Client: A phenylalanine sits in a loop of this site, beside an acidic helix. The target is a DivIVA domain-containing protein from Kineosporia, and the binder is an antibody Fv.

Target: MAKKLFPVVLRGYDTDQIDELFTRIDEVLANGDADARAAVREELKSTVFTFAARGYPPTDVAMAVDQRLSALS

Starting binder: VH: QVQLVQSGAEVKKPGASVKVSCKASGYTFTDRAIHWVRQAPGQGLEWMGRILPRSGGTKYAPRLQDRVTMTRDTSTSTVYMELSSLRSEDTAVYYCARPAANNGIAYWGQGTTVTVSS VL: DVVMTQSPLSLPVTLGQPASISCKSSQSLLYDGQSIRLHWFQQRPGQSPRRLIYKVSNRDSGVPDRFSGSGSGTDFTLKISRVEAEDVGVYYCMQNFMIPYTFGQGTRLEIK

A model of the two together, with the target as the first chain:
């Protein structure tokens, strides 16, 4: 059903962790009030992702995090 | 006031399966992973895996991957850990645990003792 | 897997004296200047583990300031400046930098 957000590489970030966090943040961007936006922005700023044997490239994730942080500000 | 309340102790025979429940309260159930960690008598802690309650996505420790299954029921805010093909070395206290928002495991259930004996 | 190795495994300490526990990882837990995902837990006899320190050096709420953590890369230390009777238990380090999450073997702290 849903495609991966980025190519899956060796020693990348846990794809499930990224997919679930980004889905929740994108729901808040579409429909959230100021309190919800502030809460997910703070969570995103403080989140450090876990590596897995196969996962998303850290550089792609970093760019996508920065885009979302800008949109939440 | 985050609480993780686990099901009661179990006694099983080798070859059987056990399913331990963990009911979460005091937060939005779908917002945080639930991890399972076990501790054999007199031994250290072993991470078994985690489930993401929103999607149901799981990651398991490679040593246990063939025998462990984690599921959740969002309507009851409950996760389940099932371990199959039990052996005597699976005798342990099984904990569910939840991370704090920006750091590792922080909140622990009370533990469930599983005894596997012939 | 990232192997976490603690030393010592048994630590008898006189009340009021300092204690120091080492934890070493088989690979660096540092990536790109990010917060290091190394945490410390205390397990008192008969209890569930309790987190003391997260991300190397941050004390959890309610943890006495006699507990401190330090380190970087592969070498980490938990210190108790003055051991009290309530500190008896087993101490574990844990990393969640990489799946699977792994714990050290534990250090049993006892009053001698």
């Amino acid at each position: 059903m849903a495609k991966k957000l980025f190519p899956v590489v060796l020693r990348g970030y846990d794809t499930d962790q990224i997919d679930e966090l980004f889905t929740r943040i994108d729901e808040v961007l579409a429909n959230g009030d100021a309190d919800a936006r502030a809460a997910v922005r703070e969570e995103l700023k403080s989140t450090v992702f876990t590596f897995a044997a196969r996962g998303y490239p850290p550089t792609d994730v970093a760019m996508a995090v920065d885009q979302r942080l800008s949109a939440l500000s | 006031q985050v609480q993780l309340v686990q099901s009661g102790a179990e006694v099983k025979k080798p070859g059987a399966s056990v399913k331990v429940s963990c009911k979460a309260s005091g937060y939005t159930f779908t917002d945080r992973a639930i991890h399972w960690v076990r501790q054999a008598p007199g031994q250290g802690l072993e991470w078994m895996g985690r489930i993401l309650p929103r999607s149901g996505g799981t990651k398991y420790a490679p040593r246990l991957q063939d025998r462990v299954t984690m599921t959740r029921d969002t309507s009851t805010s409950t996760v389940y850990m099932e371990l199959s093909s039990l052996r005597s070395e699976d005798t342990a206290v099984y904990y569910c645990a939840r991370p704090a928002a920006n750091n590792g495991i922080a909140y622990w259930g009370q533990g469930t003792t599983v005894t596997v004996s012939s | 897997d990232v192997v976490m190795t603690q030393s010592p495994l048994s630590l008898p300490v006189t009340l009021g004296q300092p204690a120091s526990i080492s934890c070493k990882s088989s690979q660096s837990l540092l990536y790109d200047g990010q917060s290091i995902r190394l945490h410390w837990f205390q397990q008192r006899p008969g209890q569930s583990p309790r987190r003391l320190i997260y991300k190397v050096s941050n004390r959890d709420s309610g943890v006495p300031d006699r507990f401190s953590g330090s380190g970087s890369g592969t070498d980490f230390t938990l210190k108790i400046s003055r051991v009290e009777a309530e500190d008896v238990g087993v101490y574990y380090c844990m990393q969640n930098f990489m799946i699977p999450y792994t714990f050290g073997q534990g250090t049993r702290l006892e009053i001698k």

Consultant: All structures and outcomes here come from comparing computed models, not from measurement. Numbering runs sequentially along each chain. Binder residues are marked heavy or light, and the rest are the target's.

Client: Does the candidate with light R37→E/F97→S/Y101→H hold the target as well as the start?

Consultant: No, its predicted hold is far weaker, with no reliable placement. Originally, light R37 meets V48 and the F49 backbone, light F97 lies against the loop phenylalanine, F51, and light Y101 grazes T50. All three edits disturb one loop's surroundings, so none can be singled out.

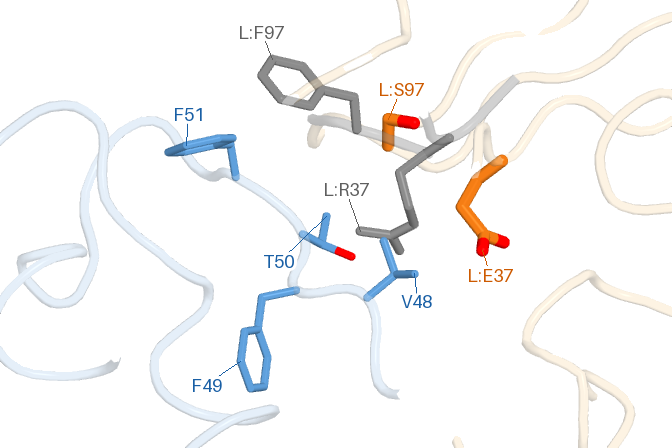
Light F97→S/R37→E near target V48, F49, T50 and F51, with old side chains gray, new ones orange and target residues blue. In every panel, a dashed line is a polar contact in that particular model; the text goes by what most predictions agree on, which may be fewer bonds.

Client: If we swap in light Y31→L/S35→K/M98→W, does the hold change?

Consultant: Yes, it is predicted to weaken sharply, leaving no trustworthy complex. Light Y31 and M98 normally flank F51, while light S35 skims V48. Tryptophan may crowd the space by R11 and F51, though the other edits could also matter.

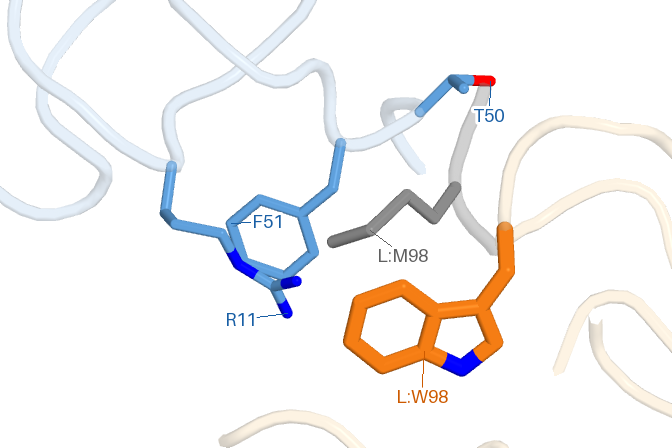
Light M98→W beside target R11, T50 and F51.

Client: Does heavy R32→L/R50→E leave affinity intact?

Consultant: No, predicted affinity drops steeply, and the docking becomes uncertain. Heavy R32 forms a salt bridge with E43, and heavy R50 with both D14 and D16. The edits remove both positive charges, and the aspartates probably repel the new glutamate.

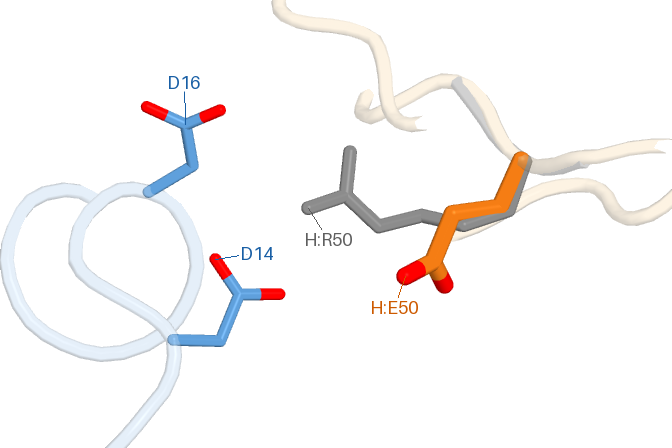
Heavy R50→E overlaid on the earlier pose, with target D14 and D16.

Client: What's the likely effect of heavy P53→K/R54→W?

Consultant: Likely no real change in modelled binding, so the start stays. Heavy position 53 loses only a faint touch on E20. Tryptophan at heavy 54 gives up a salt bridge to E27 but lies along E20, T23, R24 and E27 and removes a positive charge near R24. Those effects may cancel.

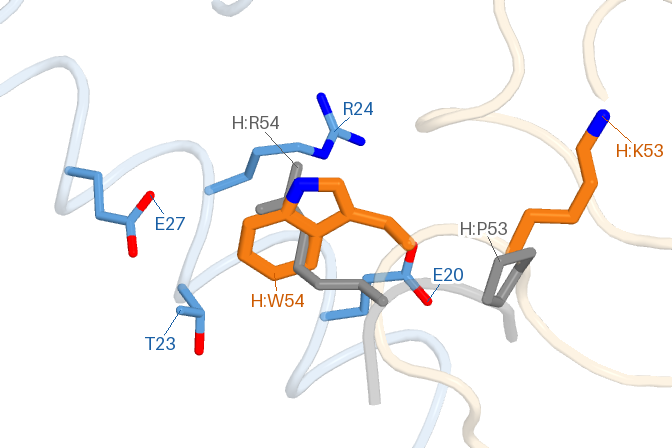
Heavy R54→W/P53→K with target E20, T23, R24 and E27.

Client: Is light Y31→M/F97→Y deleterious to binding?

Consultant: No, it is predicted to be neutral, and isn't kept. Light M31 loses the tyrosine's packing against F51 and P58. Light Y97 retains the F51 contacts and adds a hydrogen bond to R11, while light Q34 reaches the F49 backbone, perhaps compensating.

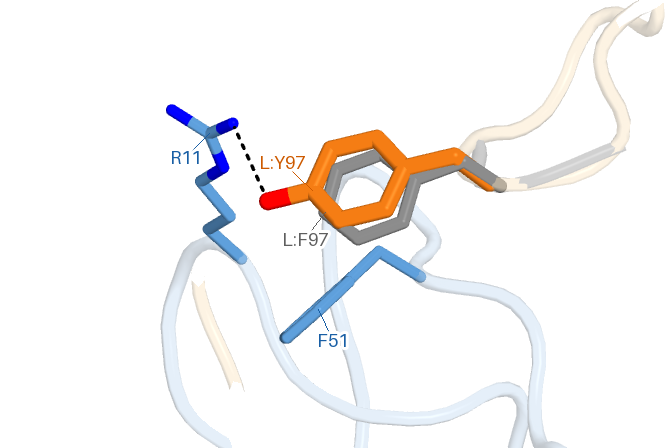
Light F97→Y beside target R11 and F51.

Client: Does heavy L52→F/light M98→Q still hold on as well?

Consultant: Yes, and far better in the prediction, making it the best design so far. Heavy F52 covers Q17 as well as the D16 and E20 that leucine reaches. Light Q98 stays against F51 and hydrogen-bonds to R11, where methionine only packs. Broader helix coverage and a polar partner for arginine plausibly both help, but their shares are unknown.

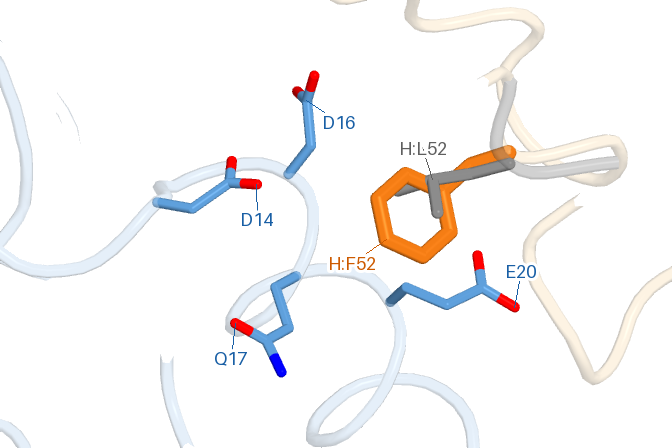
Heavy L52→F with target D14, D16, Q17 and E20.

Client: If we add heavy G57→S/light I99→K to that, does it hold any differently?

Consultant: Yes, it loses much of its predicted hold and has no dependable orientation. Light I99 rests on D14 and pairs backbones with F51, and heavy G57 lies at the edge of D16. Lysine might seem suited to D14, but either new side chain could fit poorly.

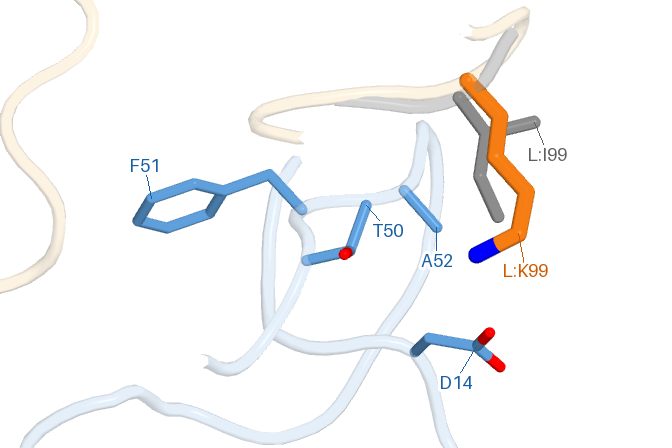
Light I99→K overlaid on the earlier pose, with target D14, T50, F51 and A52.

Client: Is affinity intact with heavy N103→W/light I99→Y?

Consultant: Predicted affinity actually increases, and both edits carry forward. Light Y99 keeps the F51 backbone bond, hydrogen-bonds to D14 and spreads onto T50 and A52, so a ring with a polar tip seems to suit this spot. Heavy W103 trades a bond to the V48 backbone for one to the S46 backbone and adds packing against T47. Either edit could supply the gain.

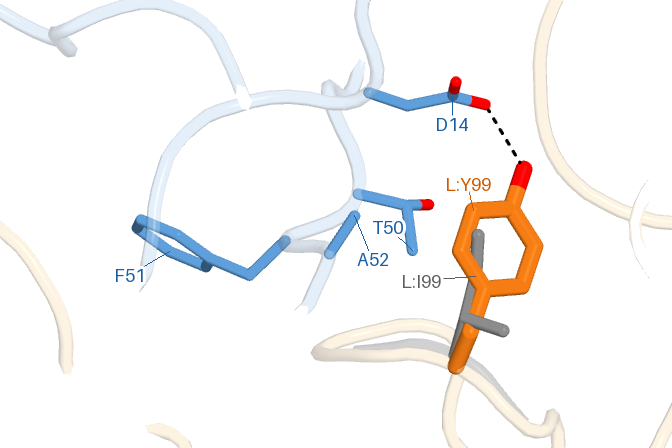
Light I99→Y among target D14, T50, F51 and A52.

Client: What should we expect from heavy T58→I with light N96→D/Y99→N?

Consultant: A large predicted loss in binding. Light N99 preserves the hydrogen bonds but loses the ring's packing, and heavy W103 loses its loop contacts. Heavy I58 and light D96 contact the target much as their predecessors do. Hydrogen bonds alone may be insufficient at light 99.

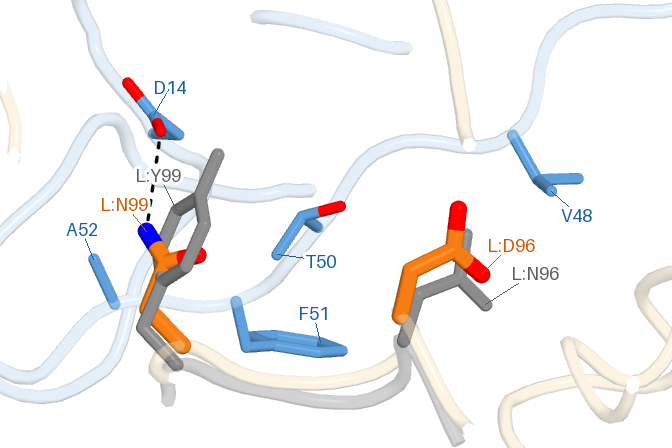
Light Y99→N/N96→D with target D14, V48, T50, F51 and A52.

Client: Is heavy F52→V with light Y31→F/N96→G harmful?

Consultant: Yes, modelled binding is weaker. Heavy V52 reaches only E20, leaving D16 and Q17, whereas light F31 and G96 preserve the earlier contacts. That points toward the shorter valine, although heavy N102 and W103 also shed contacts.

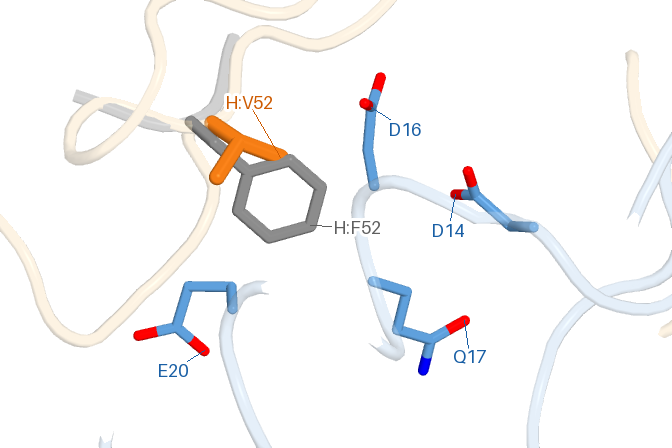
Heavy F52→V facing target D14, D16, Q17 and E20.

Client: Does heavy N102→D/W103→N with light R37→G hold on as well as before?

Consultant: Yes, and better by prediction, so this becomes the best design so far. Heavy D102 leaves Q17, E43 and T47 to pair backbones with V48. The restored heavy N103 also bonds to that backbone, and heavy A101 takes over E43 and T47. Light G37 gives up the arginine's F49 bond and most of its V48 contact. The heavy loop may simply seat better, but no edit is isolated.

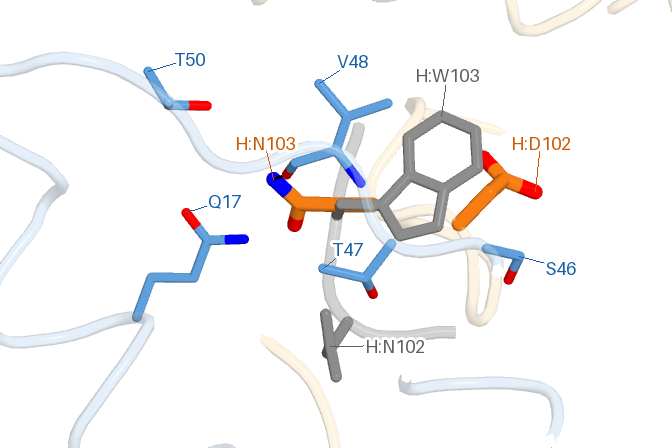
Heavy N102→D/W103→N near target Q17, S46, T47 and V48, with the old binder overlaid on the new pose.

Client: If we swap in heavy F52→V/A101→V with light N96→S, is the hold different?

Consultant: Yes, it is predicted to weaken. Heavy V52 again loses D16 and Q17, heavy V101 loses the T47 bond, and light S96 no longer leans on V48. Heavy S55 also lets go of E20. Both candidates with valine at heavy 52 suggest it is too small, though neither tests it alone.

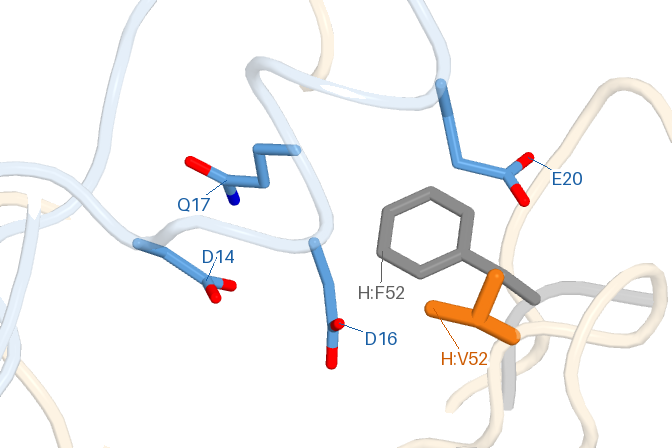
Heavy F52→V alongside target D14, D16, Q17 and E20.

Client: Does heavy R32→K/R50→Y preserve affinity?

Consultant: No, computed affinity falls a long way. Heavy K32 keeps the E43 salt bridge, but heavy Y50 offers just a hydrogen bond to D14 in place of bridges to D14 and D16. Losing the charge beside that acidic pair is the likelier cause.

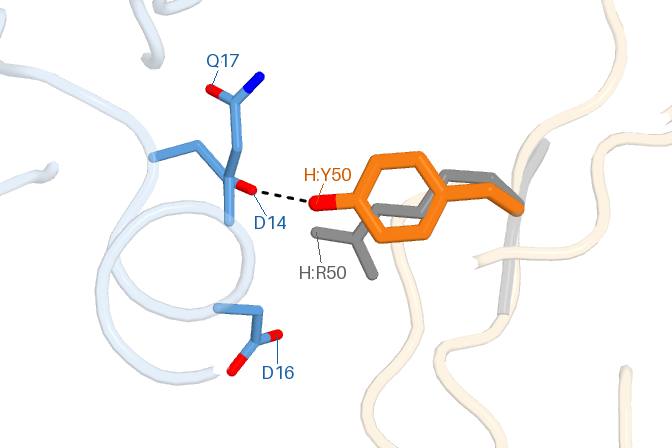
Heavy R50→Y with target D14, D16 and Q17.

Client: What's the likely effect of heavy R54→K/light Q98→N?

Consultant: Likely a large loss, with no convincing complex predicted. In the best design so far, heavy R54 forms a salt bridge with E20 and touches T23, while light Q98 spans R11 and F51. Both replacements keep the general chemistry but are shorter, so reach may matter at one or both sites.

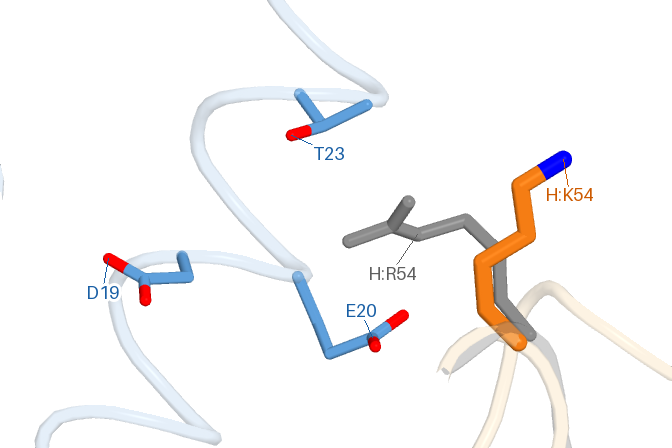
Heavy R54→K overlaid on the earlier pose, with target D19, E20 and T23.

Client: Is heavy D31→Q/light Y99→H deleterious?

Consultant: No, it is neutral in the model, and isn't adopted. Heavy Q31 loses the R24 salt bridge but keeps its packing and backbone bond there. Light H99 reproduces the tyrosine's contacts, supporting the idea that a polar ring fits.

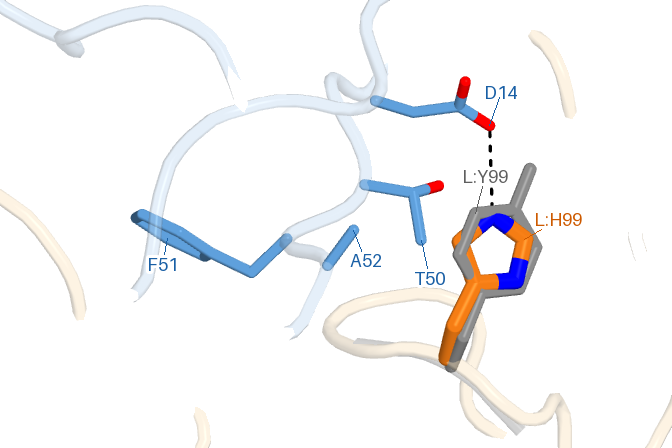
Light Y99→H among target D14, T50, F51 and A52.

Client: Does heavy R50→Y/light F97→N hold the target equally well?

Consultant: No, its predicted hold is much poorer, and the binder sits differently. Heavy Y50 bonds to E27 instead of the aspartate pair, and light N97 has no stable contact to replace F51. Changing both anchors together may dislodge the original arrangement.

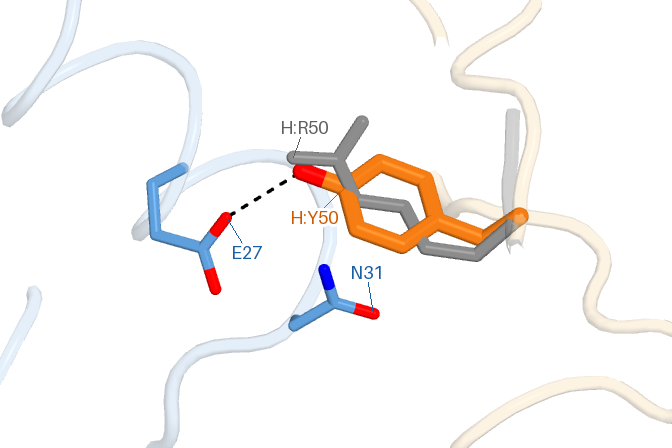
Heavy R50→Y near target E27 and N31, with the old binder overlaid on the new pose.

Client: Does swapping in heavy F52→Y/light F97→V alter the hold?

Consultant: Not really; predicted binding is about the same, so the design stands. Heavy Y52 covers the same helix residues as phenylalanine. Light V97 loses side-chain packing against F51 but keeps the backbone bond, suggesting a ring is dispensable there.

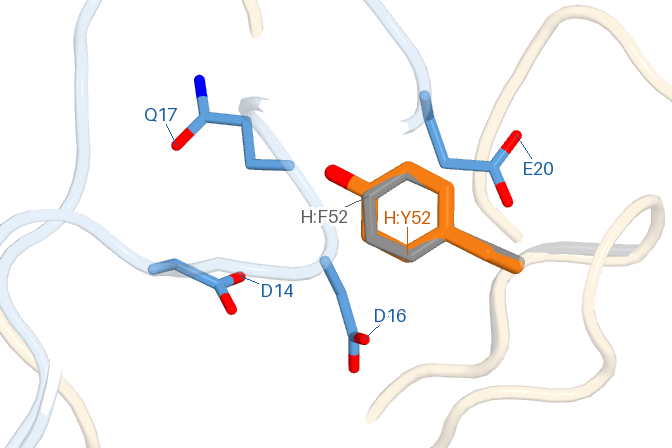
Heavy F52→Y facing target D14, D16, Q17 and E20.

Client: Does heavy A101→N/light K55→L leave affinity intact?

Consultant: No, predicted affinity drops greatly, and the binder shifts position. Heavy N101 leaves E43 and T47 and only brushes T50 and F51. Light L55 meets A53, losing the lysine's V48 packing and S46 backbone bond. Added bulk at one site or a lost hydrogen-bond donor at the other could explain it.

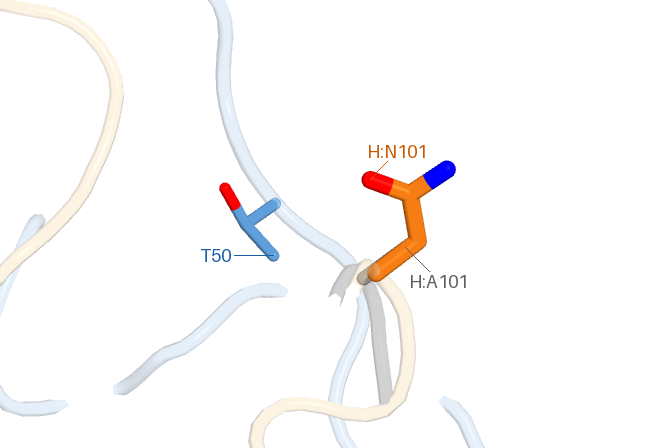
Heavy A101→N near target T50, with the old binder overlaid on the new pose.

Client: Which design is best overall?

Consultant: The one with heavy L52→F/N102→D and light R37→G/M98→Q/I99→Y. Its interface is confidently modelled, and its predicted binding is far better than the start's.

Its sequence: VH: QVQLVQSGAEVKKPGASVKVSCKASGYTFTDRAIHWVRQAPGQGLEWMGRIFPRSGGTKYAPRLQDRVTMTRDTSTSTVYMELSSLRSEDTAVYYCARPAADNGIAYWGQGTTVTVSS VL: DVVMTQSPLSLPVTLGQPASISCKSSQSLLYDGQSIGLHWFQQRPGQSPRRLIYKVSNRDSGVPDRFSGSGSGTDFTLKISRVEAEDVGVYYCMQNFQYPYTFGQGTRLEIK

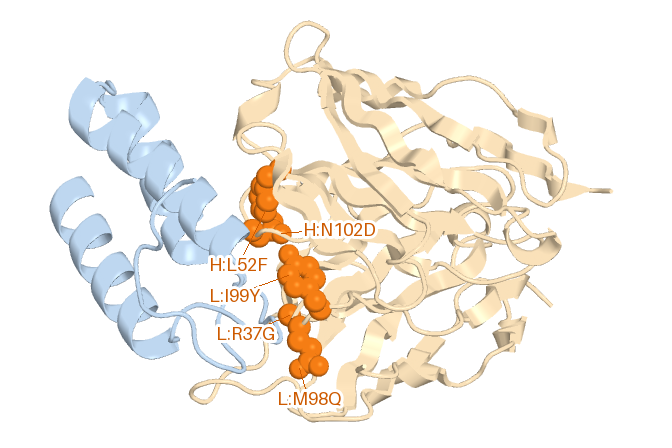
The whole final complex, with the target pale blue, the binder pale orange and side chains that differ from the start as orange spheres.

Client: So what does this target want from a binder?

Consultant: Since the edits come in groups, each preference is an inference. On the acidic face, the predictions favor arginine at heavy 50 for D14 and D16, and phenylalanine or tyrosine at heavy 52 across D16, Q17 and E20.

Around F51, they favor backbone pairing from light 97 and 99, with an aromatic or hydrophobic side chain at the former and a polar ring at the latter. Glutamine at light 98 reaches R11. Along E43 to V48, they favor a small alanine at heavy 101, aspartate and asparagine at heavy 102 and 103 bonding to the V48 backbone, and lysine at light 55.

They argue against removing the heavy 50 charge, shrinking heavy 52, or placing small polar residues at light 97 or 99. Even conservative shortening is risky when applied to heavy 54 and light 98 together.